# Minibinder design against a Pontibacillus yanchengensis IDEAL domain protein

The target is an IDEAL domain-containing protein from Pontibacillus yanchengensis, or possibly one domain of it. The site spans its N-terminal segment, nearby strands and loops, and two helices.

Target sequence: MYPSFVATTSFQHEVDRSLDTTPSYTLSITKGDQLSLTEERRYVKGIGWCIKVFLNGEDSINLAIKELESLYQQEYIRSLMDVQLDLNYCQFKVDKALDDKDKETFDEYVTKLESLEKLIPLTTS

Starting binder, 77 residues: MLFRFFLELGENSSVDFEEFKNYLGELLQIGLKNNMTEEEFRKFLERTIPEVYSEDFSKEVQQELIERVLEYLREYQ

Predicted starting complex, target first:
Amino acid sequence: MYPSFVATTSFQHEVDRSLDTTPSYTLSITKGDQLSLTEERRYVKGIGWCIKVFLNGEDSINLAIKELESLYQQEYIRSLMDVQLDLNYCQFKVDKALDDKDKETFDEYVTKLESLEKLIPLTTS
Amino acid sequence: MLFRFFLELGENSSVDFEEFKNYLGELLQIGLKNNMTEEEFRKFLERTIPEVYSEDFSKEVQQELIERVLEYLREYQ
Repeated sequence: MYPSFVATTSFQHEVDRSLDTTPSYTLSITKGDQLSLTEERRYVKGIGWCIKVFLNGEDSINLAIKELESLYQQEYIRSLMDVQLDLNYCQFKVDKALDDKDKETFDEYVTKLESLEKLIPLTTS
Repeated sequence: MLFRFFLELGENSSVDFEEFKNYLGELLQIGLKNNMTEEEFRKFLERTIPEVYSEDFSKEVQQELIERVLEYLREYQ
């Protein structure tokens, strides 16, 4: 499976025309969309290094690496590594809340767990 | 910063990302379930992660991963 990120919010991103047959266009990313980083890199004059990315396992797009990094630093996307760690944390809190008979904590973390589970693909790659 | 790690992992690593992220999640569960202190967990991660990934990741990357996983344990406080 490729290293993957998930969108934490909906946003728009302008895609550079130099890597496509079309002029530049606006890509709409919806919360929960998954970006998978491939091994394909190319240098684009005037833009810099670009990476081929799969969007939701279907369409490939080419993004400038500096733009992808900006999205990550602004937290518009979150790595699936971090989502997995957060899932494991929340599952622990749910289990402990059951053991302690702590309904308030249980309800809180079940809600969080359900939200996180929607961000993880059901199939393995 | 872990962003460059993800680029490197996608570029030329033989590491399977699904296995990798699940492994880190399992390590976090061990730290949480055993009520490890931050220092105990750091020592555990510093011993354990290189046993699996010493050939795949530099020591600098391993430390960045350790710090990231520790942040989740810290939040449990």

All structures and binding outcomes here come from prediction, not measurement. Each trial mutates the parent, the best binder so far, and is compared with it. Mutations carry forward only where stated.

Trial 1. F6H/L7H/L24F ranks far lower, and the complex cannot be modelled reliably. In the parent, binder Phe6 rests against target Phe5, Ser79 and Met81, Leu24 also meets Met81, and the Leu7 backbone hydrogen-bonds to target Arg41. Polar histidines may suit this largely nonpolar surface poorly, but the three effects are inseparable.

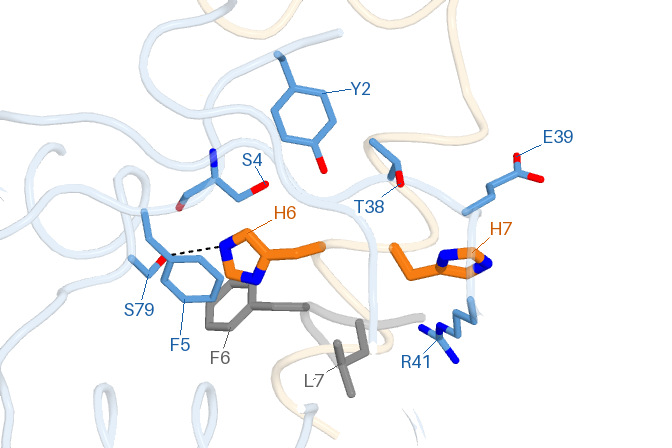
F6H and L7H near target Phe5, Arg41 and Ser79, with old side chains gray, new ones orange and target residues blue. The close-ups each come from a single predicted structure, whose polar contacts are dashed; a bond that most other predictions lack is treated as absent in the text.

Trial 2. L65M is predicted to be neutral. Leu65, in binder helix 4, only grazes target Met81, and methionine finds no lasting partner, suggesting a peripheral position.

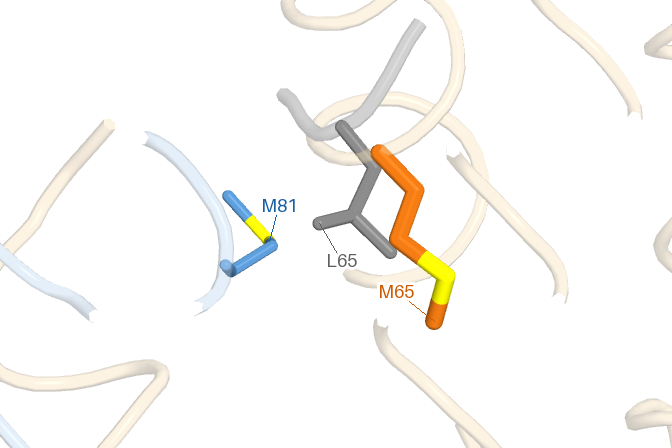
L65M beside target Met81.

Trial 3. L9G ranks lower. Leu9, in binder helix 1, covers target Pro3, which glycine hardly reaches. Binder Asp16 also loses its hydrogen bond to the target Met1 backbone. Lost nonpolar contact and a more flexible helix are both plausible causes.

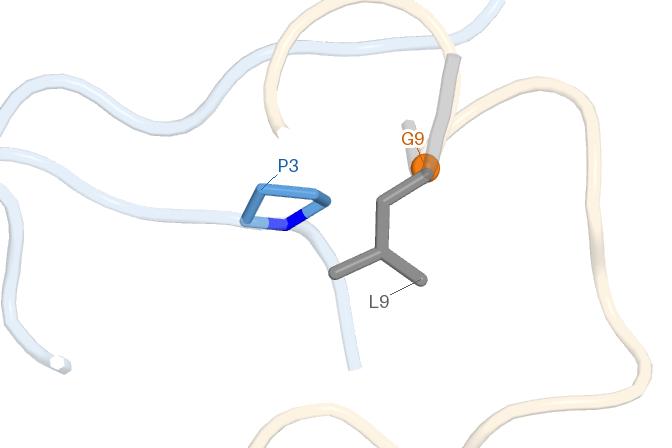
L9G beside target Pro3.

Trial 4. M1H/L9K/Y72N is predicted to be strongly deleterious, leaving no credible binding mode. Binder Met1 had met target Tyr72 and Gln73, and Leu9 target Pro3. Binder Tyr72 had lain against target Leu85 and Asp86 while hydrogen-bonding to Arg78 and Asp82. All three replacements are more polar, which may cost too much hydrophobic contact.

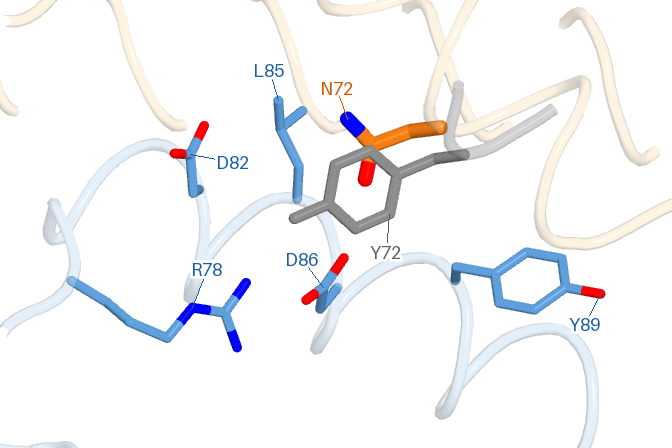
Y72N near target Arg78, Asp82, Leu85 and Asp86.

Trial 5. Y72F ranks level with the parent. Removing the hydroxyl ends the hydrogen bonds to target Arg78 and Asp82, but the ring stays against Leu85 and Asp86. Those bonds apparently add little net benefit.

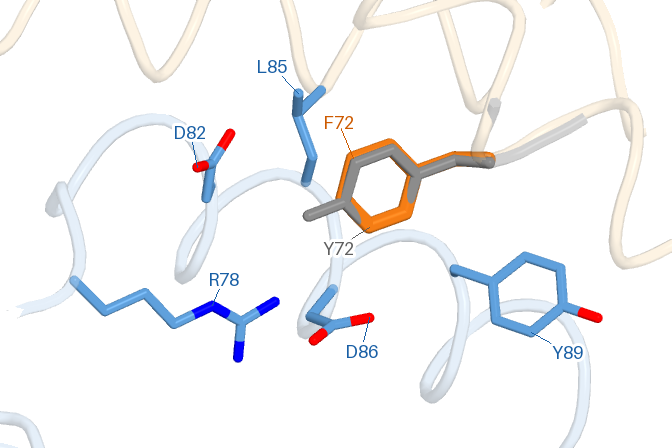
Y72F near target Arg78, Asp82, Leu85 and Asp86.

Trial 6. L24V/L32Y/R68Q is predicted to bind much worse. Binder Val24 keeps target Met81 and adds Leu85, while Tyr32 keeps Tyr89 and Phe92. Gln68, being uncharged, cannot retain arginine's salt bridge to target Asp82, and contacts with target Leu80 fade too. The lost charge pair is a suspect, though not isolated.

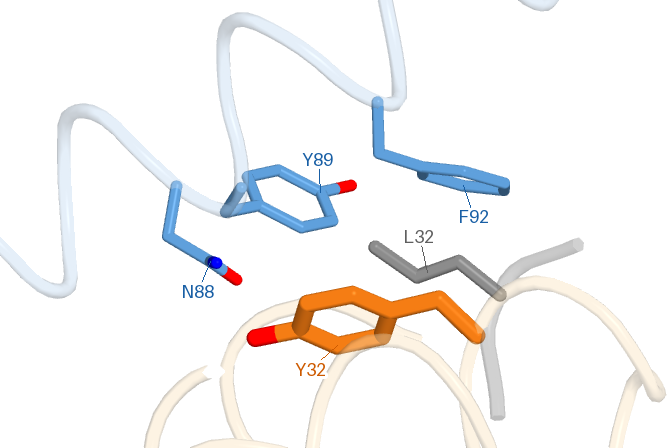
L32Y near target Asn88, Tyr89 and Phe92.

Trial 7. F17N/E18L/Y72R ranks far lower and yields no dependable pose. Phe17, in binder helix 2, had bridged the target's first four residues and its Leu80 and Met81, with Glu18 alongside target Met1. Asparagine is probably too small and polar for that role, although the ring at binder position 72 is lost as well.

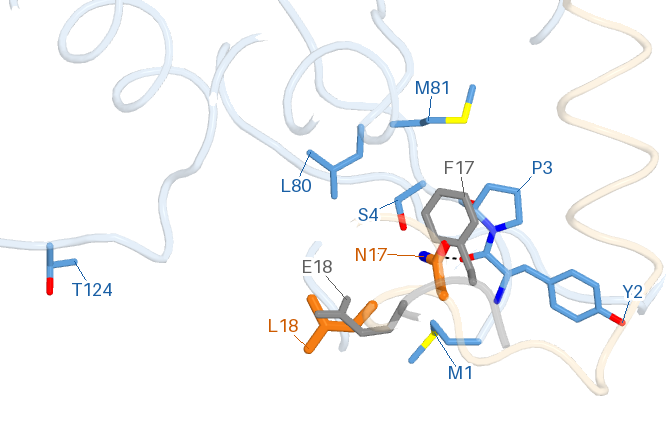
F17N and E18L near target Met1, Pro3, Leu80 and Met81.

Trial 8. G10A is predicted to stabilize the complex and becomes the parent. Binder Gly10 only brushes target Pro3, Leu37, Thr38 and Glu39, whereas alanine sits firmly against Pro3 and Leu37. Its methyl group likely fills a small gap and may also steady helix 1.

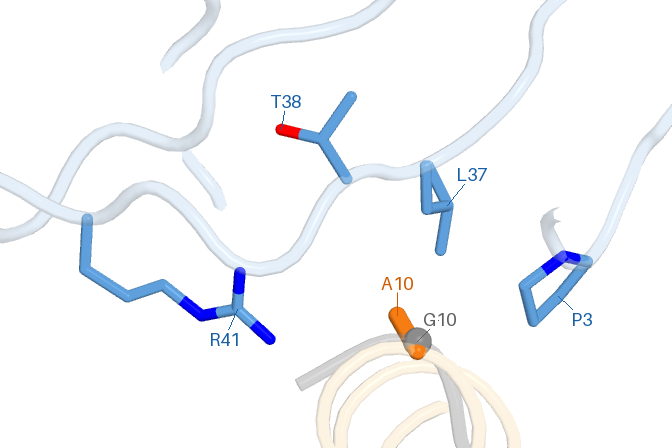
G10A near target Pro3, Leu37 and Thr38.

Trial 9. G25Q/L32V/E75V is predicted to destabilize the complex greatly. Binder position 25 trades its backbone hydrogen bond to target Asn88 for contact with Gln84, and binder Lys21 loses its hydrogen bond to Gln84. Val32 keeps target Phe92 but loses Tyr89, which Val75 still touches. A side chain at 25 may crowd the closely apposed helices, though this is not tested alone.

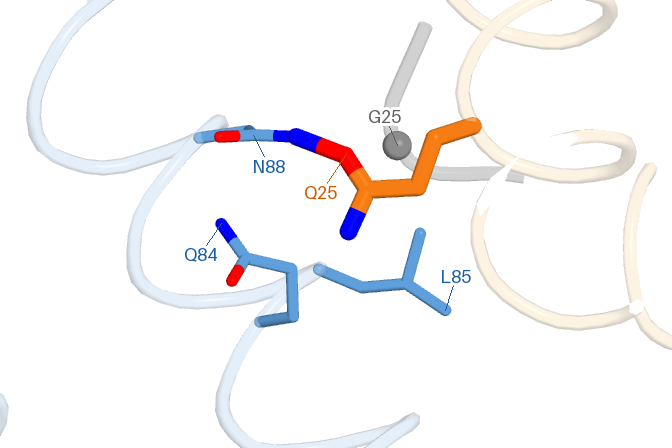
G25Q near target Gln84, Leu85 and Asn88.

Trial 10. A10L/F20H/E75S ranks far lower. Binder Leu10 adds contacts with target Tyr2 and Thr38, but His20 loses target Met81 and Ser75 scarcely reaches Tyr89. The backbone hydrogen bond between binder Phe17 and target Met1 also disappears. Leucine may overfill the gap that alanine fits, or the loss of the Phe20 ring may dominate.

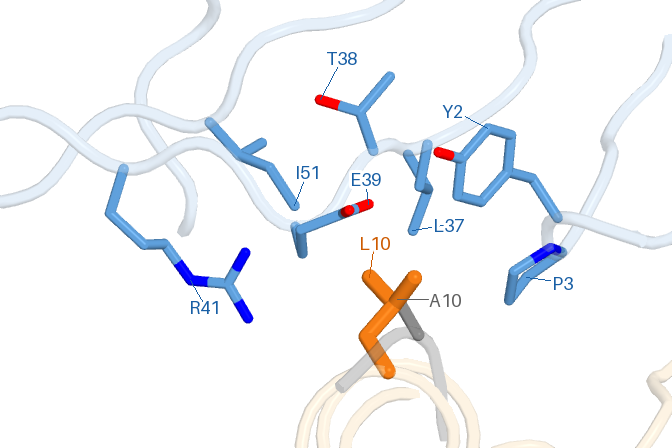
A10L near target Tyr2, Pro3, Leu37 and Thr38.

Trial 11. L2I/D16V/K21R is predicted to bind worse. Binder position 2 had little contact to lose. Val16 cannot make aspartate's hydrogen bond to the target Met1 backbone, and the neighboring bond from Phe17 goes too. Arg21 touches target Leu80, Met81 and Gln84 but lacks lysine's hydrogen bond to Gln84. Together these polar losses could explain the drop.

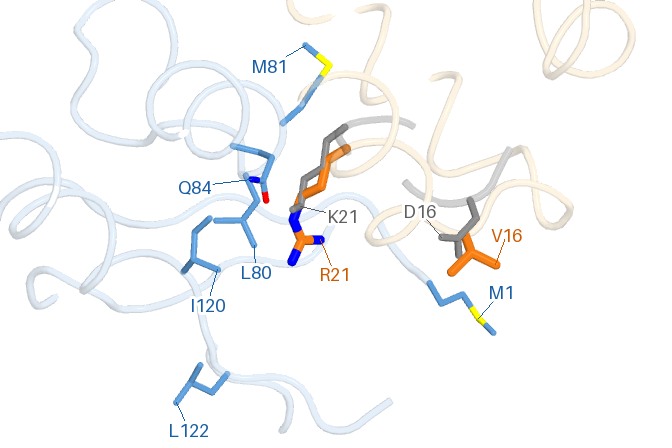
K21R and D16V near target Met1, Leu80, Met81 and Gln84.

Trial 12. L2A/F17Y/Y76F ranks about the same. Binder Tyr17 preserves the ring's contacts and adds hydrogen bonds to the backbone of target Leu80 and Met81. Phe76 keeps target Phe92 and Lys93, exchanging Tyr89 for Lys96, while Ala2 stays marginal. Both aromatic swaps appear tolerated, without a net gain.

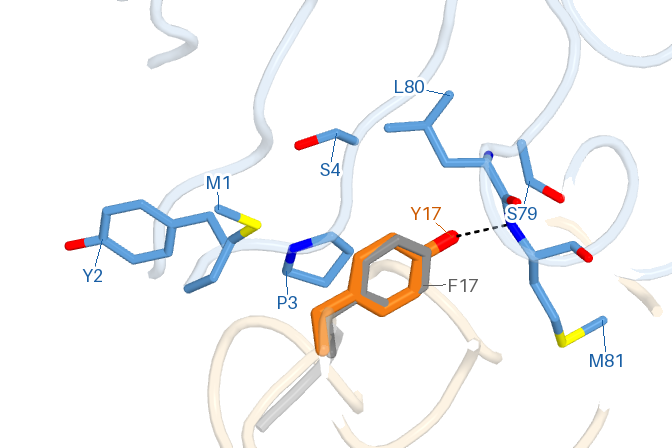
F17Y near target Met1, Pro3, Leu80 and Met81.

Trial 13. L2S/Y72F/E75R is predicted to be beneficial and becomes the parent. Glu75 had only rested against target Tyr89; Arg75 keeps that contact, hydrogen-bonds to it through its own backbone, and forms a salt bridge with target Asp86. Binder Phe72 loses tyrosine's hydrogen bonds but lies against target Asp82, Leu85 and Asp86, and Ser2 remains peripheral. Since Y72F was neutral earlier, the charge reversal is the likeliest contributor, though no variant isolates it.

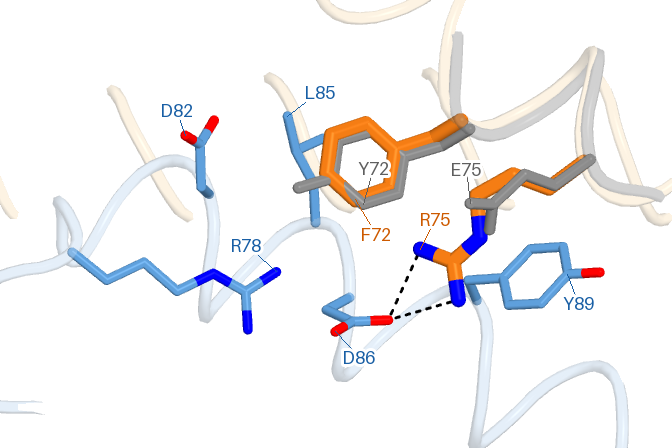
Y72F and E75R near target Asp82, Leu85, Asp86 and Tyr89.

Trial 14. L9I/E18M/Q29Y is predicted to be neutral. Binder Ile9 and Met18 retain target Pro3 and Met1, respectively. Tyr29 leaves target Asn88 to touch Gln91 and Phe92 and hydrogen-bond to Asp95. Binder Lys33 meanwhile loses target Phe92, and Tyr76 loses Tyr89, so gains and losses may cancel.

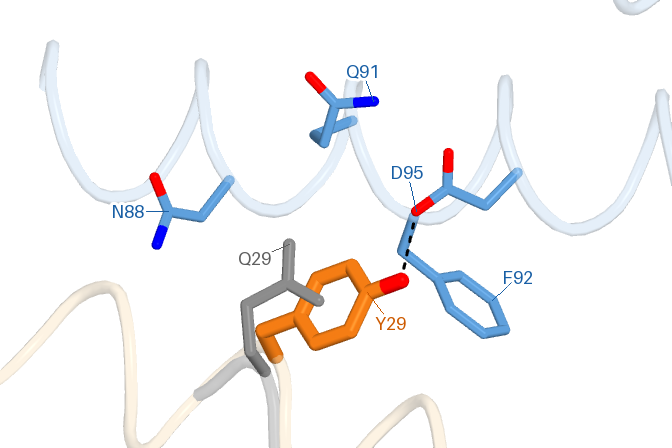
Q29Y near target Asn88, Gln91, Phe92 and Asp95.

Trial 15. F3I ranks lower. Binder Phe3 nestles among target Phe5, Leu37, Leu68, Glu69 and Tyr72. Isoleucine gains a backbone hydrogen bond to Glu69 but misses Leu37. Both side chains are hydrophobic, so the pocket seems to prefer the ring's reach and flat shape.

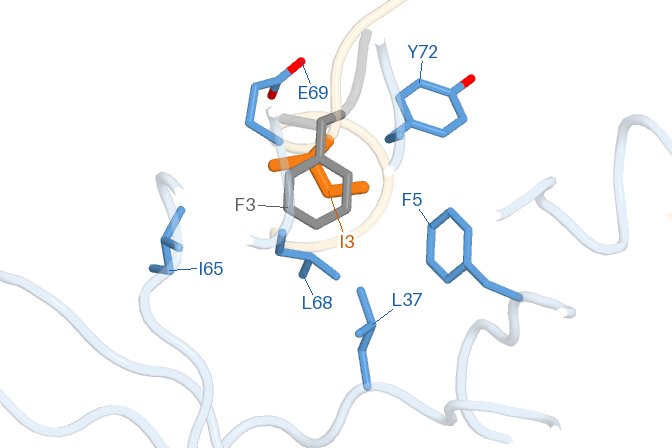
F3I among target Phe5, Leu37, Leu68, Glu69 and Tyr72.

Trial 16. F3I/F6N/E18M is predicted to destabilize the complex. Binder Ile3 again misses target Leu37. Asn6 keeps only target Phe5, giving up Pro3, Tyr72, Ser79 and Met81, and Met18 drifts from target Met1. Binder Asp16 and Phe17 lose their hydrogen bonds to that same methionine, suggesting a loosened hold on the target's N-terminus.

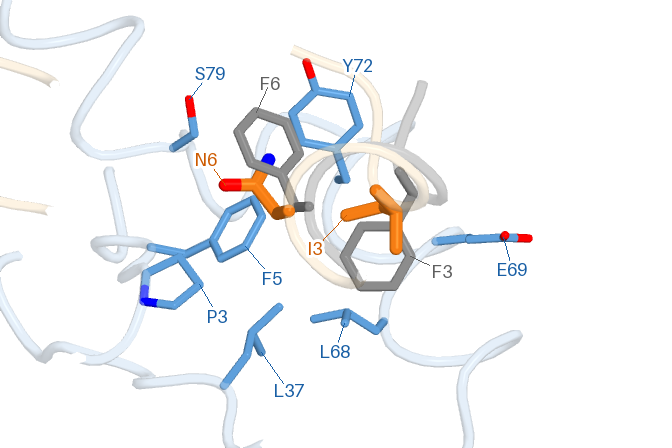
F3I and F6N near target Pro3, Phe5, Leu37 and Tyr72.

Trial 17. F6N alone is predicted to bind far worse. Binder Asn6 again reaches only target Phe5, and the same hydrogen bonds to target Met1 vanish. The large nonpolar ring therefore appears to organize this whole region. The contacts do not explain why the drop exceeds that in trial 16.

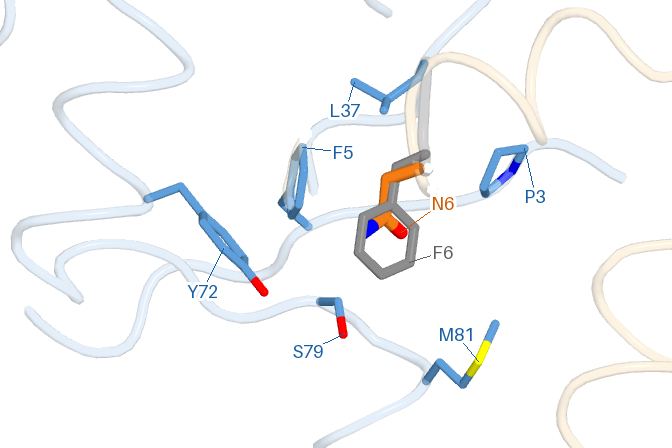
F6N near target Pro3, Phe5, Tyr72, Ser79 and Met81.

Trial 18. M1D/F3I/L9I ranks far lower, with no trustworthy placement on the target. Binder Met1 had touched target Met81 and made a backbone hydrogen bond to target Tyr72; Phe3 had filled its pocket and Leu9 covered target Pro3. F3I already carries a cost, and aspartate may add to it by putting negative charge near target Met81 and Asp82.

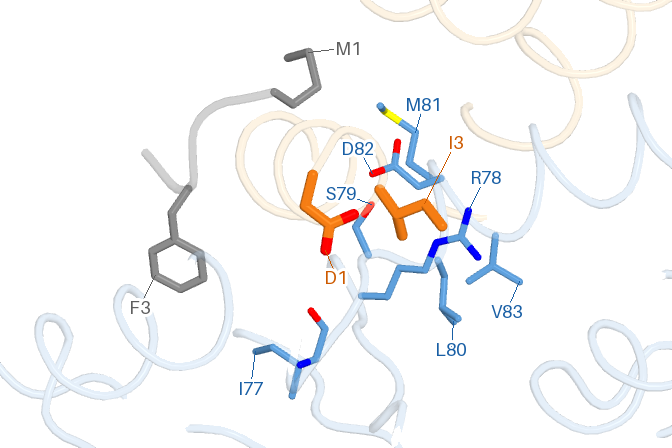
F3I and M1D laid onto the parent's pose, with target Arg78, Met81 and Asp82 drawn.

The best design overall comes from trial 13 and carries L2S/G10A/Y72F/E75R. It ranks higher than the start, and its interface is confidently predicted.

Final sequence: MSFRFFLELAENSSVDFEEFKNYLGELLQIGLKNNMTEEEFRKFLERTIPEVYSEDFSKEVQQELIERVLEFLRRYQ

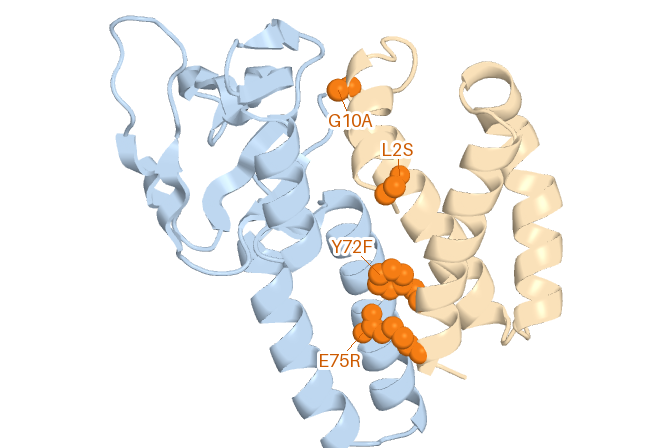
The final complex, with the target pale blue, the binder pale orange and side chains that differ from the start as orange spheres.

The predictions favor a hydrophobic face on binder helix 1: phenylalanine at 3 and 6 around target Phe5, leucine or isoleucine at 9 over target Pro3, and a small alanine at 10 against target Pro3 and Leu37. Single mutations support these positions most directly, and argue against isoleucine at 3, asparagine at 6 and glycine at 9 or 10.

Evidence elsewhere comes mostly from combined mutations. It favors aromatic rings at binder positions 17, 20, 72 and 76, along the target helix from Leu80 to Lys93, and arginines at 68 and 75 opposite target Asp82 and Asp86. Binder Asp16, Lys21 and Gly25 appear worth keeping for their hydrogen bonds, while positions 2 and 65 look permissive. The patterns to avoid are polar replacements for the nonpolar anchors and, more tentatively, bulky side chains at 10 or 25.